Interface mutations in a minibinder against a STAS/SEC14 domain-containing protein

The starting design is a 77-residue minibinder with three helices, modelled against a STAS/SEC14 domain-containing protein from Hymenobacteraceae.

Starting design: SLERYYKFKREKQGISPEQERLARRANALFARLGEVLAGDDDALEGERRREAAEIIAELDVARREFKVAAIEHRRQQ

Target, possibly one domain of the full protein: MKTEIKNAFGKVIFTAEYDAANRLVYNEWFGYQTREGIITAANAGLEVIARHRCPLLLNDNTAVLGPWDHAVDWIAQDWTPRAIAAGLTHFAHIVSPESFAALSAEAMASGIASSFQMRIFGNVPAARAWLRAAR

This is the structural model for those sequences.
Amino acid sequence: MKTEIKNAFGKVIFTAEYDAANRLVYNEWFGYQTREGIITAANAGLEVIARHRCPLLLNDNTAVLGPWDHAVDWIAQDWTPRAIAAGLTHFAHIVSPESFAALSAEAMASGIASSFQMRIFGNVPAARAWLRAAR
Amino acid sequence: SLERYYKFKREKQGISPEQERLARRANALFARLGEVLAGDDDALEGERRREAAEIIAELDVARREFKVAAIEHRRQQ
């Protein structure tokens, strides 16, 4: 079952799905992301992680258009500790190069505690390879 | 505050002055968009819908300009 979150215009901003074959949760984000939307969607994604006690997250921001600097502290201080408690160990984050969102992701990565591995990739295949190898 | 992230962008990510200018503009436009989108769904009709569309168009321009500036900056390094 794929989780779907929509914005106030009814457009999908986020999907999350458990990939049983690879034991990972696949998140995909779309368009401009408000703080409220990020909180709602990230919490929905965390529920999928917690339901499956899933250690691996593939978080695809390729289609994200704007910055999300405004949510970086919330992710680091609120979401991340809860994700770790739910069993998450590896967070592969995919960005479009030379984008506002790529800079936000680097800021987030710099602030996350060492008990949780986060890496940024420019494409899905590289991220999947890292998650596969990171057992 | 966002000033911490502009400092990080300058000092750790090495962005150019033009990239910083565009990041600041995008964040300001995004704050305005958040205000417009905070109303009821029905309240997005008419004037508010037009305002949101205008802000999104400005964000699209800033996004494209940022990508160009980022590519040019990387080539110079």
């Amino acid at each position: 079952m794929k989780t779907e979150i929509k914005n106030a215009f009814g457009k999908v901003i986020f999907t999350a799905e458990y990939d049983a074959a690879n034991r990972l949760v696949y998140n995909e984000w779309f368009g401009y992301q408000t703080r409220e939307g990020i909180i709602t969607a990230a919490n929905a994604g965390l529920e999928v992680i917690a339901r499956h006690r899933c250690p691996l997250l593939l978080n695809d921001n390729t289609a994200v258009l704007g910055p999300w600097d405004h949510a970086v502290d919330w992710i680091a201080q609120d979401w991340t500790p809860r994700a770790i408690a739910a069993g998450l160990t590896h967070f592969a984050h995919i960005v479009s190069p030379e984008s506002f969102a790529a800079l936000s992701a680097e800021a987030m990565a710099s602030g996350i505690a060492s008990s949780f591995q986060m890496r940024i990739f420019g494409n899905v295949p590289a991220a999947r390879a890292w998650l596969r190898a990171a057992r | 505050s966002l000033e911490r992230y502009y400092k990080f962008k300058r000092e750790k990510q090495g962005i150019s002055p033009e990239q910083e200018r565009l990041a600041r503009r995008a964040n300001a436009l995004f704050a305005r968009l958040g205000e417009v989108l905070a109303g009821d769904d029905d309240a997005l009709e008419g004037e508010r819908r037009r305002e949101a569309a205008e802000i999104i168009a400005e964000l699209d321009v800033a996004r494209r300009e940022f990508k160009v500036a980022a590519i040019e900056h990387r080539r110079q390094q």

The binder's first helix lies against target Asp69, Val72 and Asp73 and the helical stretch from Leu103 to Ser110. Its second helix crosses the target loops bearing Phe9, Tyr32 to Thr34, and Pro67 to His70. Its third runs from target Phe9 past Tyr32 and Leu65 to Glu98 and Phe100. All structures, and all gains, losses and ties in binding, are computational estimates rather than measurements.

Each candidate is made by mutating the running best, which is initially the starting design.

1. Leu2Asn+Tyr5Phe alters the first helix, where Leu2 rests on target Asp69 and Tyr5 contacts target Val72, Asp73 and Ala107, hydrogen bonding to Asp73. With these mutations, the predicted affinity of the binder for the target stays about where it was. Asn2 finds no steady partner, while Phe5 keeps Val72 and Ala107. The lost contacts appear dispensable, but the pair is not carried forward.

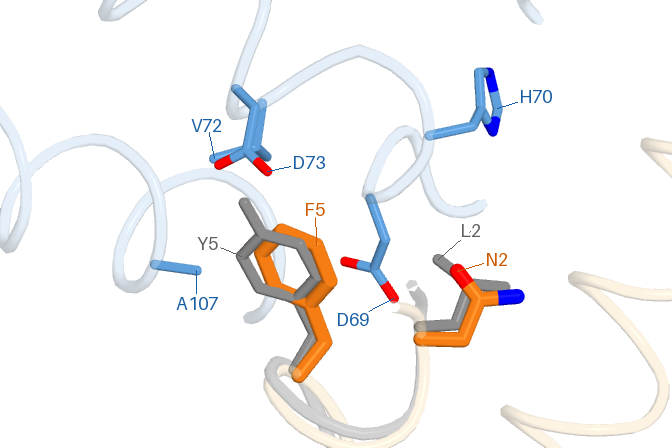
Leu2Asn+Tyr5Phe beside target Asp69, His70, Val72, Asp73 and Ala107, with old side chains in gray, new ones in orange and target residues in blue. In every panel, a dashed line is a polar contact in that particular model; the text goes by what most predictions agree on, which may be fewer bonds.

2. Asp60Glu lengthens a third-helix residue that hydrogen bonds to target Tyr32 through both backbone and side chain. With it in place, modelled binding is weaker than for the running best. Glu60 only grazes target Tyr32 and Leu65. Since the charge is unchanged, the extra methylene probably spoils the hydrogen-bond geometry, and aspartate is retained.

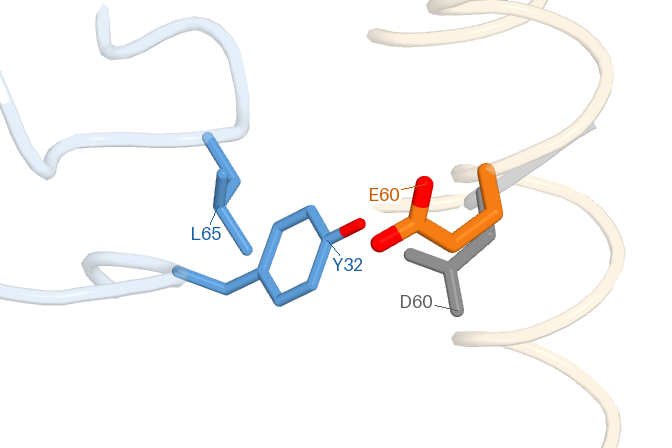
Asp60Glu beside target Tyr32 and Leu65.

3. Arg74Leu replaces the third-helix residue that forms a salt bridge with target Glu98. Predicted binding strength for this variant seems lower than for the running best. Leu74 still touches Glu98 but cannot pair with its charge, which likely accounts for the loss. The arginine stays.

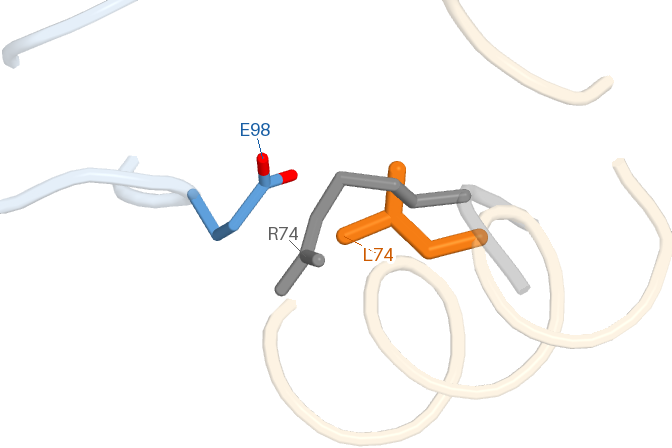
Arg74Leu beside target Glu98.

4. Asn27Trp enlarges a second-helix residue that lies against target Pro67 and hydrogen bonds to target Asp69. Against the target, the variant is predicted to perform on par with the running best. Trp27 gives up Pro67 but leans on Asp69 and keeps a hydrogen bond to it. The indole NH can plausibly stand in for the amide as a donor, with no net benefit from the bulk, so Asn27 remains.

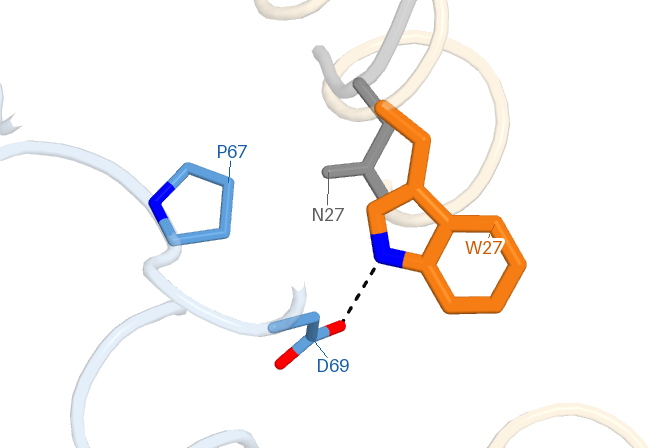
Asn27Trp beside target Pro67 and Asp69.

5. Phe30Met changes a second-helix residue set among target Tyr32, Gln33, Thr34 and His70. With this mutation, the computed affinity rises sharply, and the candidate becomes the running best. Met30 keeps those partners and adds target Pro67, suggesting that a flexible chain fits between these loops better than a rigid ring. The first helix also changes partners: binder Arg4 and Tyr5 lose their polar bonds to target Asp73, Tyr5 trades target Val72 for Glu106, and binder Tyr6 hydrogen bonds to target Asp69. The same shift accompanies candidates 2 to 4, so it is unlikely to explain the gain.

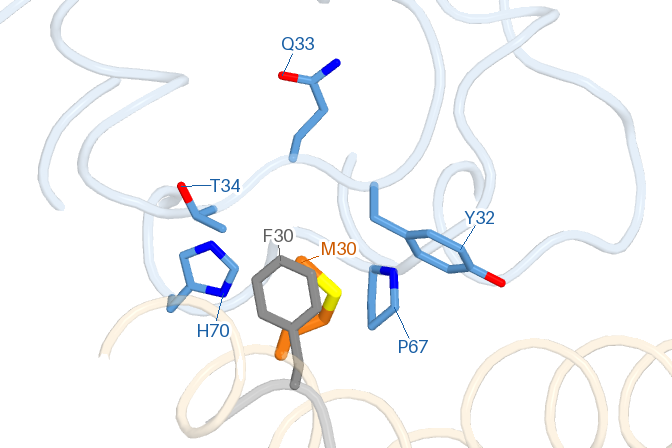
Phe30Met among target Tyr32, Gln33, Thr34, Pro67 and His70.

6. Lys9Glu+Gly34Pro replaces first-helix Lys9, now in a salt bridge with target Glu106, and second-helix Gly34, which scarcely reaches target Thr34. With both in place, binding is expected to be weaker than for the running best. Glu9 has no stable contact, Pro34 stays marginal, and binder Met30 loses target Thr34. The acidic target surface may repel glutamate, and proline may distort the helix, but the two effects cannot be separated. Neither mutation is kept.

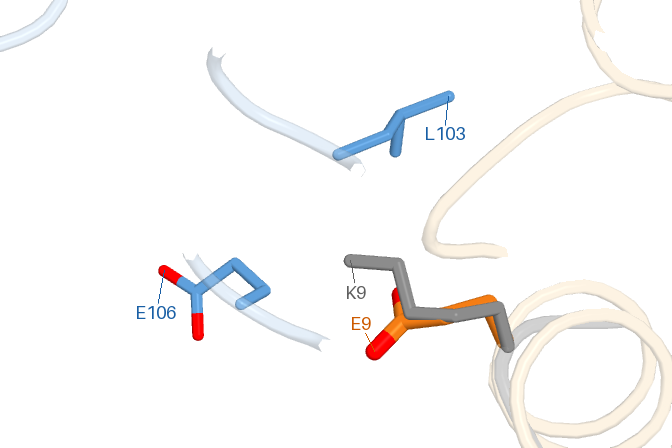
Lys9Glu beside target Leu103 and Glu106.

7. Ala23Leu+Leu37Glu alters the second helix, where Ala23 touches target Phe100 and Leu37 touches target Phe9. Modelled binding strength for this variant seems higher than for the running best, and both mutations are carried forward. Leu23 spans target Pro67 and Phe100, while Glu37 keeps Phe9 and adds target Thr34. The first-helix shift of candidate 5 also reverses. Burial of more nonpolar surface by leucine is a plausible cause, although neither mutation is tested alone.

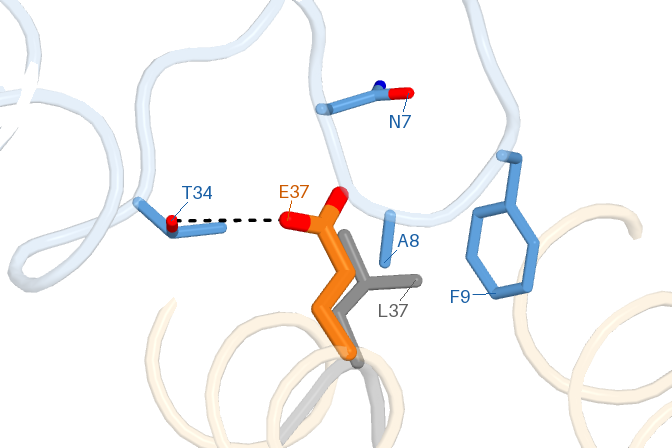
Leu37Glu beside target Asn7, Ala8, Phe9 and Thr34.

8. Lys9Tyr+Gln13Val changes two first-helix residues that touch target Leu103. Lys9 now also pairs with target Asp69, and Gln13 hydrogen bonds to target Glu106. Against the target, the variant is predicted to perform better than the running best, which it replaces. Tyr9 lies against target Asp69, Leu103 and Ala107 and hydrogen bonds to Asp69 and the Leu103 backbone, while Val13 makes only glancing contact. Tyrosine's combination of packing and polar bonding may outweigh the lost interactions, though valine could also contribute.

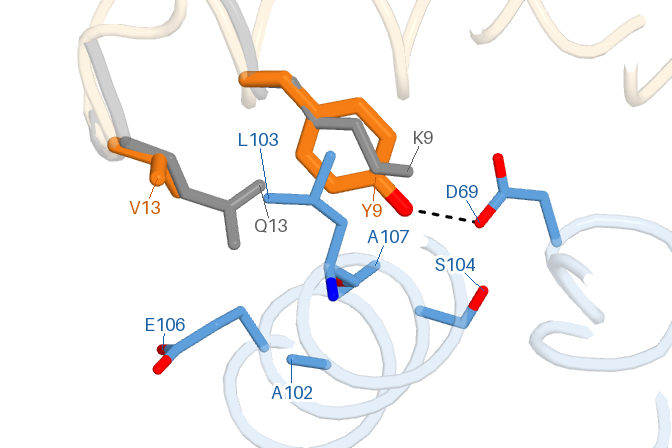
Lys9Tyr+Gln13Val beside target Asp69, Leu103, Glu106 and Ala107.

9. Leu2Val shortens the first-helix residue resting on target Asp69. With this mutation, the predicted affinity is essentially unchanged. Val2 keeps Asp69 and also meets target His70, consistent with a tolerant position at the edge of the interface. The running best stands.

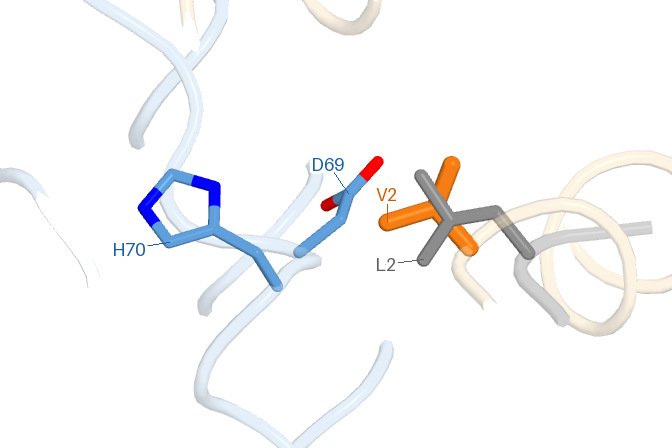
Leu2Val beside target Asp69 and His70.

10. Ala26Gly removes a second-helix methyl group that sits against target Pro67 and Phe100. With it in place, computed binding is about the same as for the running best. Gly26 hardly reaches either residue, but binder Ala62 gains contact with Phe100, and binder Leu23 still covers the patch. These may make up for the missing methyl. Alanine is retained.

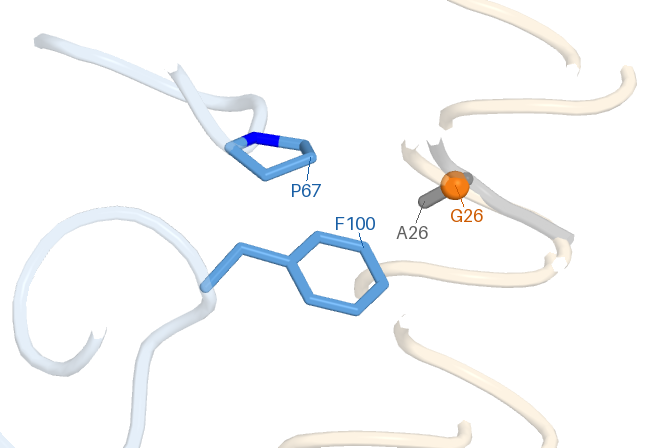
Ala26Gly beside target Pro67 and Phe100.

11. Glu37Leu+Phe66Tyr restores leucine where Glu37 touches target Phe9 and Thr34, and adds a hydroxyl to a third-helix ring lying on target Glu98, Ser99, Phe100 and Leu103. Predicted binding strength seems level with the running best, which stands. Leu37 keeps only Phe9, and Tyr66 keeps all the ring's partners. The tie hints that Leu23 matters more than Glu37 in candidate 7, unless Tyr66 is masking a loss here.

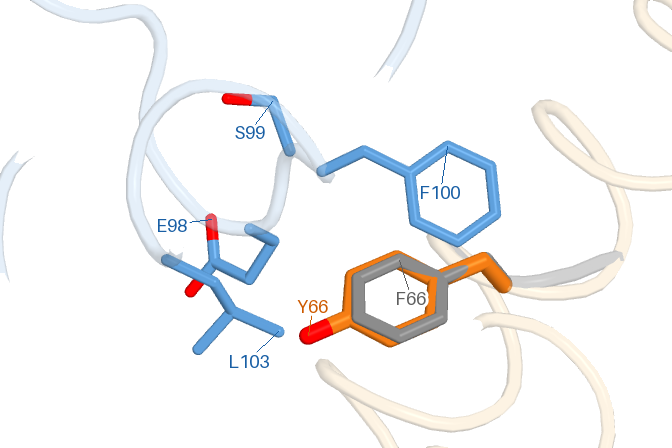
Phe66Tyr beside target Glu98, Ser99, Phe100 and Leu103.

12. Leu2Asn+Tyr5Phe recurs in the newer background, where Leu2 touches target Asp69 and Tyr5 contacts target Val72 and Ala107 and hydrogen bonds to Asp73. Against the target, the variant is computed to perform on par with the running best and is set aside. Asn2 only brushes Asp73, while Phe5 sits against Asp69, Val72 and Ala107. As in candidate 1, the ring appears to suffice without its hydroxyl.

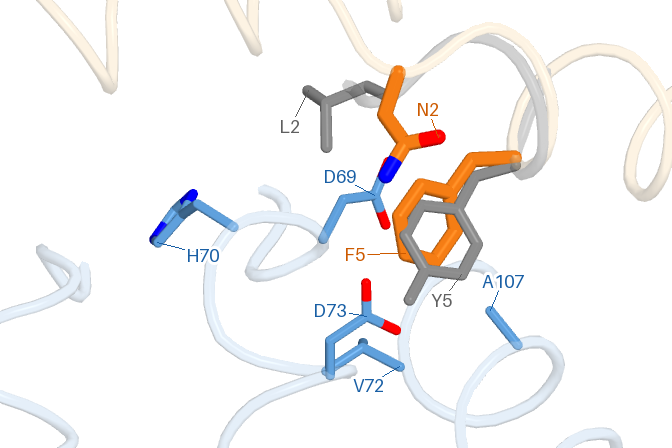
Leu2Asn+Tyr5Phe beside target Asp69, His70, Val72, Asp73 and Ala107.

13. Leu59Arg puts a charge in the third helix where leucine lies against target Tyr32. With this mutation, the predicted affinity falls steeply, and the candidate is dropped. Arg59 leaves Tyr32 for target Leu65 and Gly66, hydrogen bonding to the Leu65 backbone. Binder Asp60 and Arg63 each lose a hydrogen bond to Tyr32, and binder Met30 loses target Thr34. A compact nonpolar side chain here probably supports the surrounding contacts in a way that a long, charged one cannot.

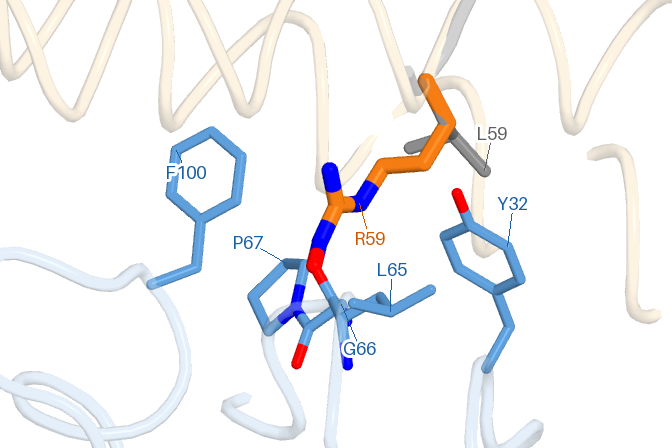
Leu59Arg among target Tyr32, Leu65, Gly66, Pro67 and Phe100.

14. Tyr9Ala+Leu59Pro replaces both the tyrosine that links target Asp69, Leu103 and Ala107 and the leucine on target Tyr32. With the pair in place, modelled binding is far weaker than for the running best. Ala9 makes no lasting contact, and although Pro59 still touches Tyr32, binder Met30 again loses target Thr34. Loss of the ring and strain from a proline within the helix could each be responsible. Neither mutation is kept.

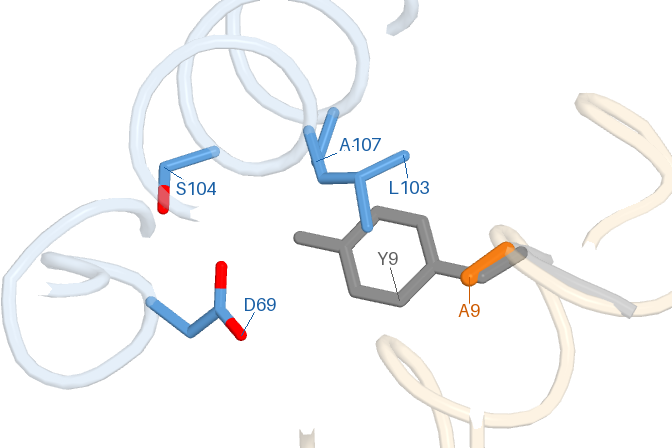
Tyr9Ala beside target Asp69, Leu103, Ser104 and Ala107.

15. Leu23Met exchanges the second-helix residue covering target Pro67 and Phe100. Computed binding strength for this variant seems level with the running best. Met23 holds both contacts and extends to target Leu103. Either nonpolar chain appears to cover the patch adequately, and leucine stays.

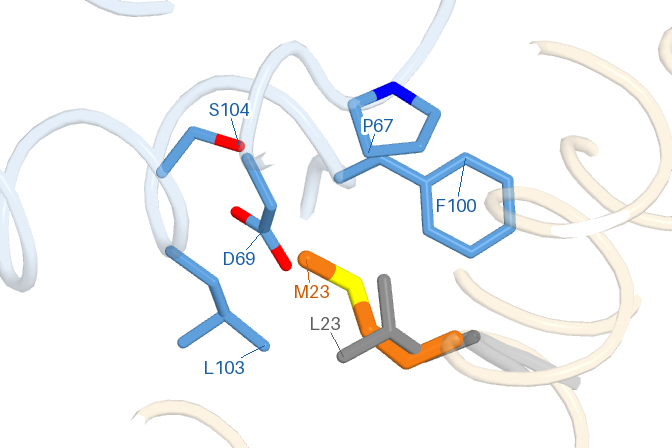
Leu23Met near target Pro67, Asp69, Phe100, Leu103 and Ser104.

16. Arg4Tyr+Val36Leu replaces first-helix Arg4, which forms a salt bridge with target Asp73, and second-helix Val36, at the fringe of target Phe9. Against the target, the variant is expected to perform on par with the running best, which is kept. Tyr4 has no steady partner, and Leu36 remains peripheral. This salt bridge, which comes and goes among earlier candidates, seems to contribute little.

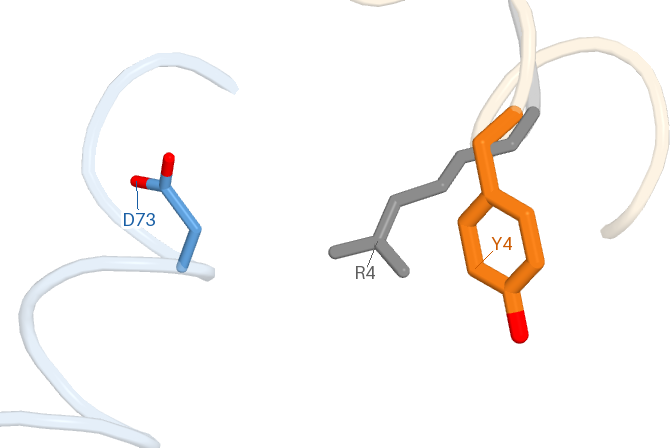
Arg4Tyr beside target Asp73.

17. Leu22Met alters a second-helix residue that only skims target Phe100. With this mutation, the modelled affinity stays about where it was. Met22 is just as marginal, so the position probably lies too far from the target for the exchange to matter. It is not adopted.

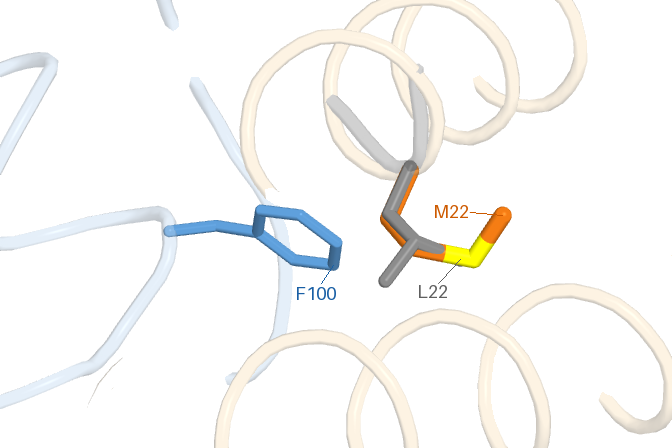
Leu22Met beside target Phe100.

18. Ile15Val trims a residue in the loop after the first helix that contacts target Leu103. With it in place, predicted binding is about the same as for the running best. Val15 still reaches Leu103, suggesting that the smaller branched chain is sufficient. Isoleucine is retained.

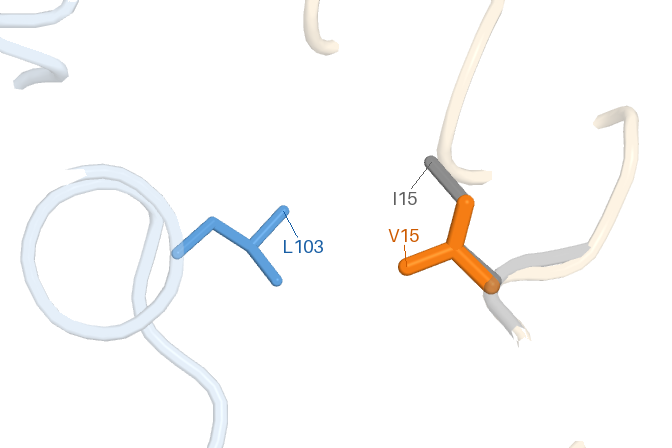
Ile15Val beside target Leu103.

The best design overall is candidate 8, which carries Lys9Tyr+Gln13Val+Ala23Leu+Phe30Met+Leu37Glu. It is predicted to bind far better than the starting design, and its interface is modelled with confidence.

Final design: SLERYYKFYREKVGISPEQERLLRRANALMARLGEVEAGDDDALEGERRREAAEIIAELDVARREFKVAAIEHRRQQ

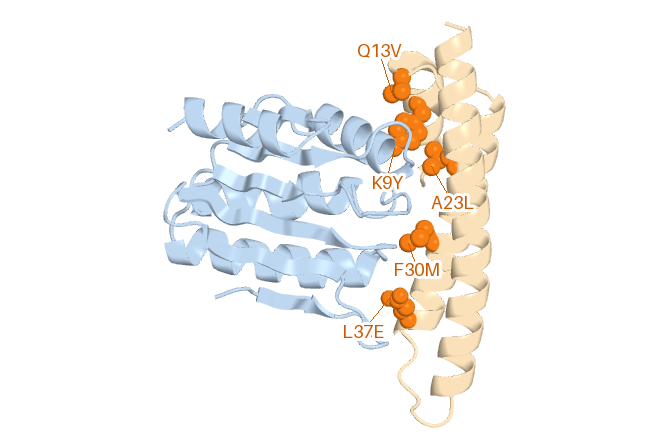
The whole final complex, with the target in pale blue, the binder in pale orange and the side chains that differ from the start as orange spheres.

The predictions favor a binder that fits closely around the target loop from Tyr32 to Thr34. Flexible methionine at binder position 30 gives the only gain traced to a single mutation, and nonpolar Leu59 and short, acidic Asp60 appear to hold target Tyr32 from the third helix. Further along, binder position 74 favors a positive charge opposite target Glu98. On the less direct evidence of paired mutations, position 9 favors a tyrosine linking target Asp69 and Leu103, and position 23 a leucine or methionine over target Pro67 and Phe100.

There is more latitude elsewhere in the binder. Phenylalanine or tyrosine serves at positions 5 and 66, either tested hydrogen-bond donor serves at 27, and the changes tried at 2, 4, 15, 22, 26 and 36 leave predicted binding about the same. The predictions disfavor arginine at 59, a longer acid at 60 and loss of the charge at 74. They also weigh against glutamate or alanine at 9 and proline within the helices, although these are seen only in combination.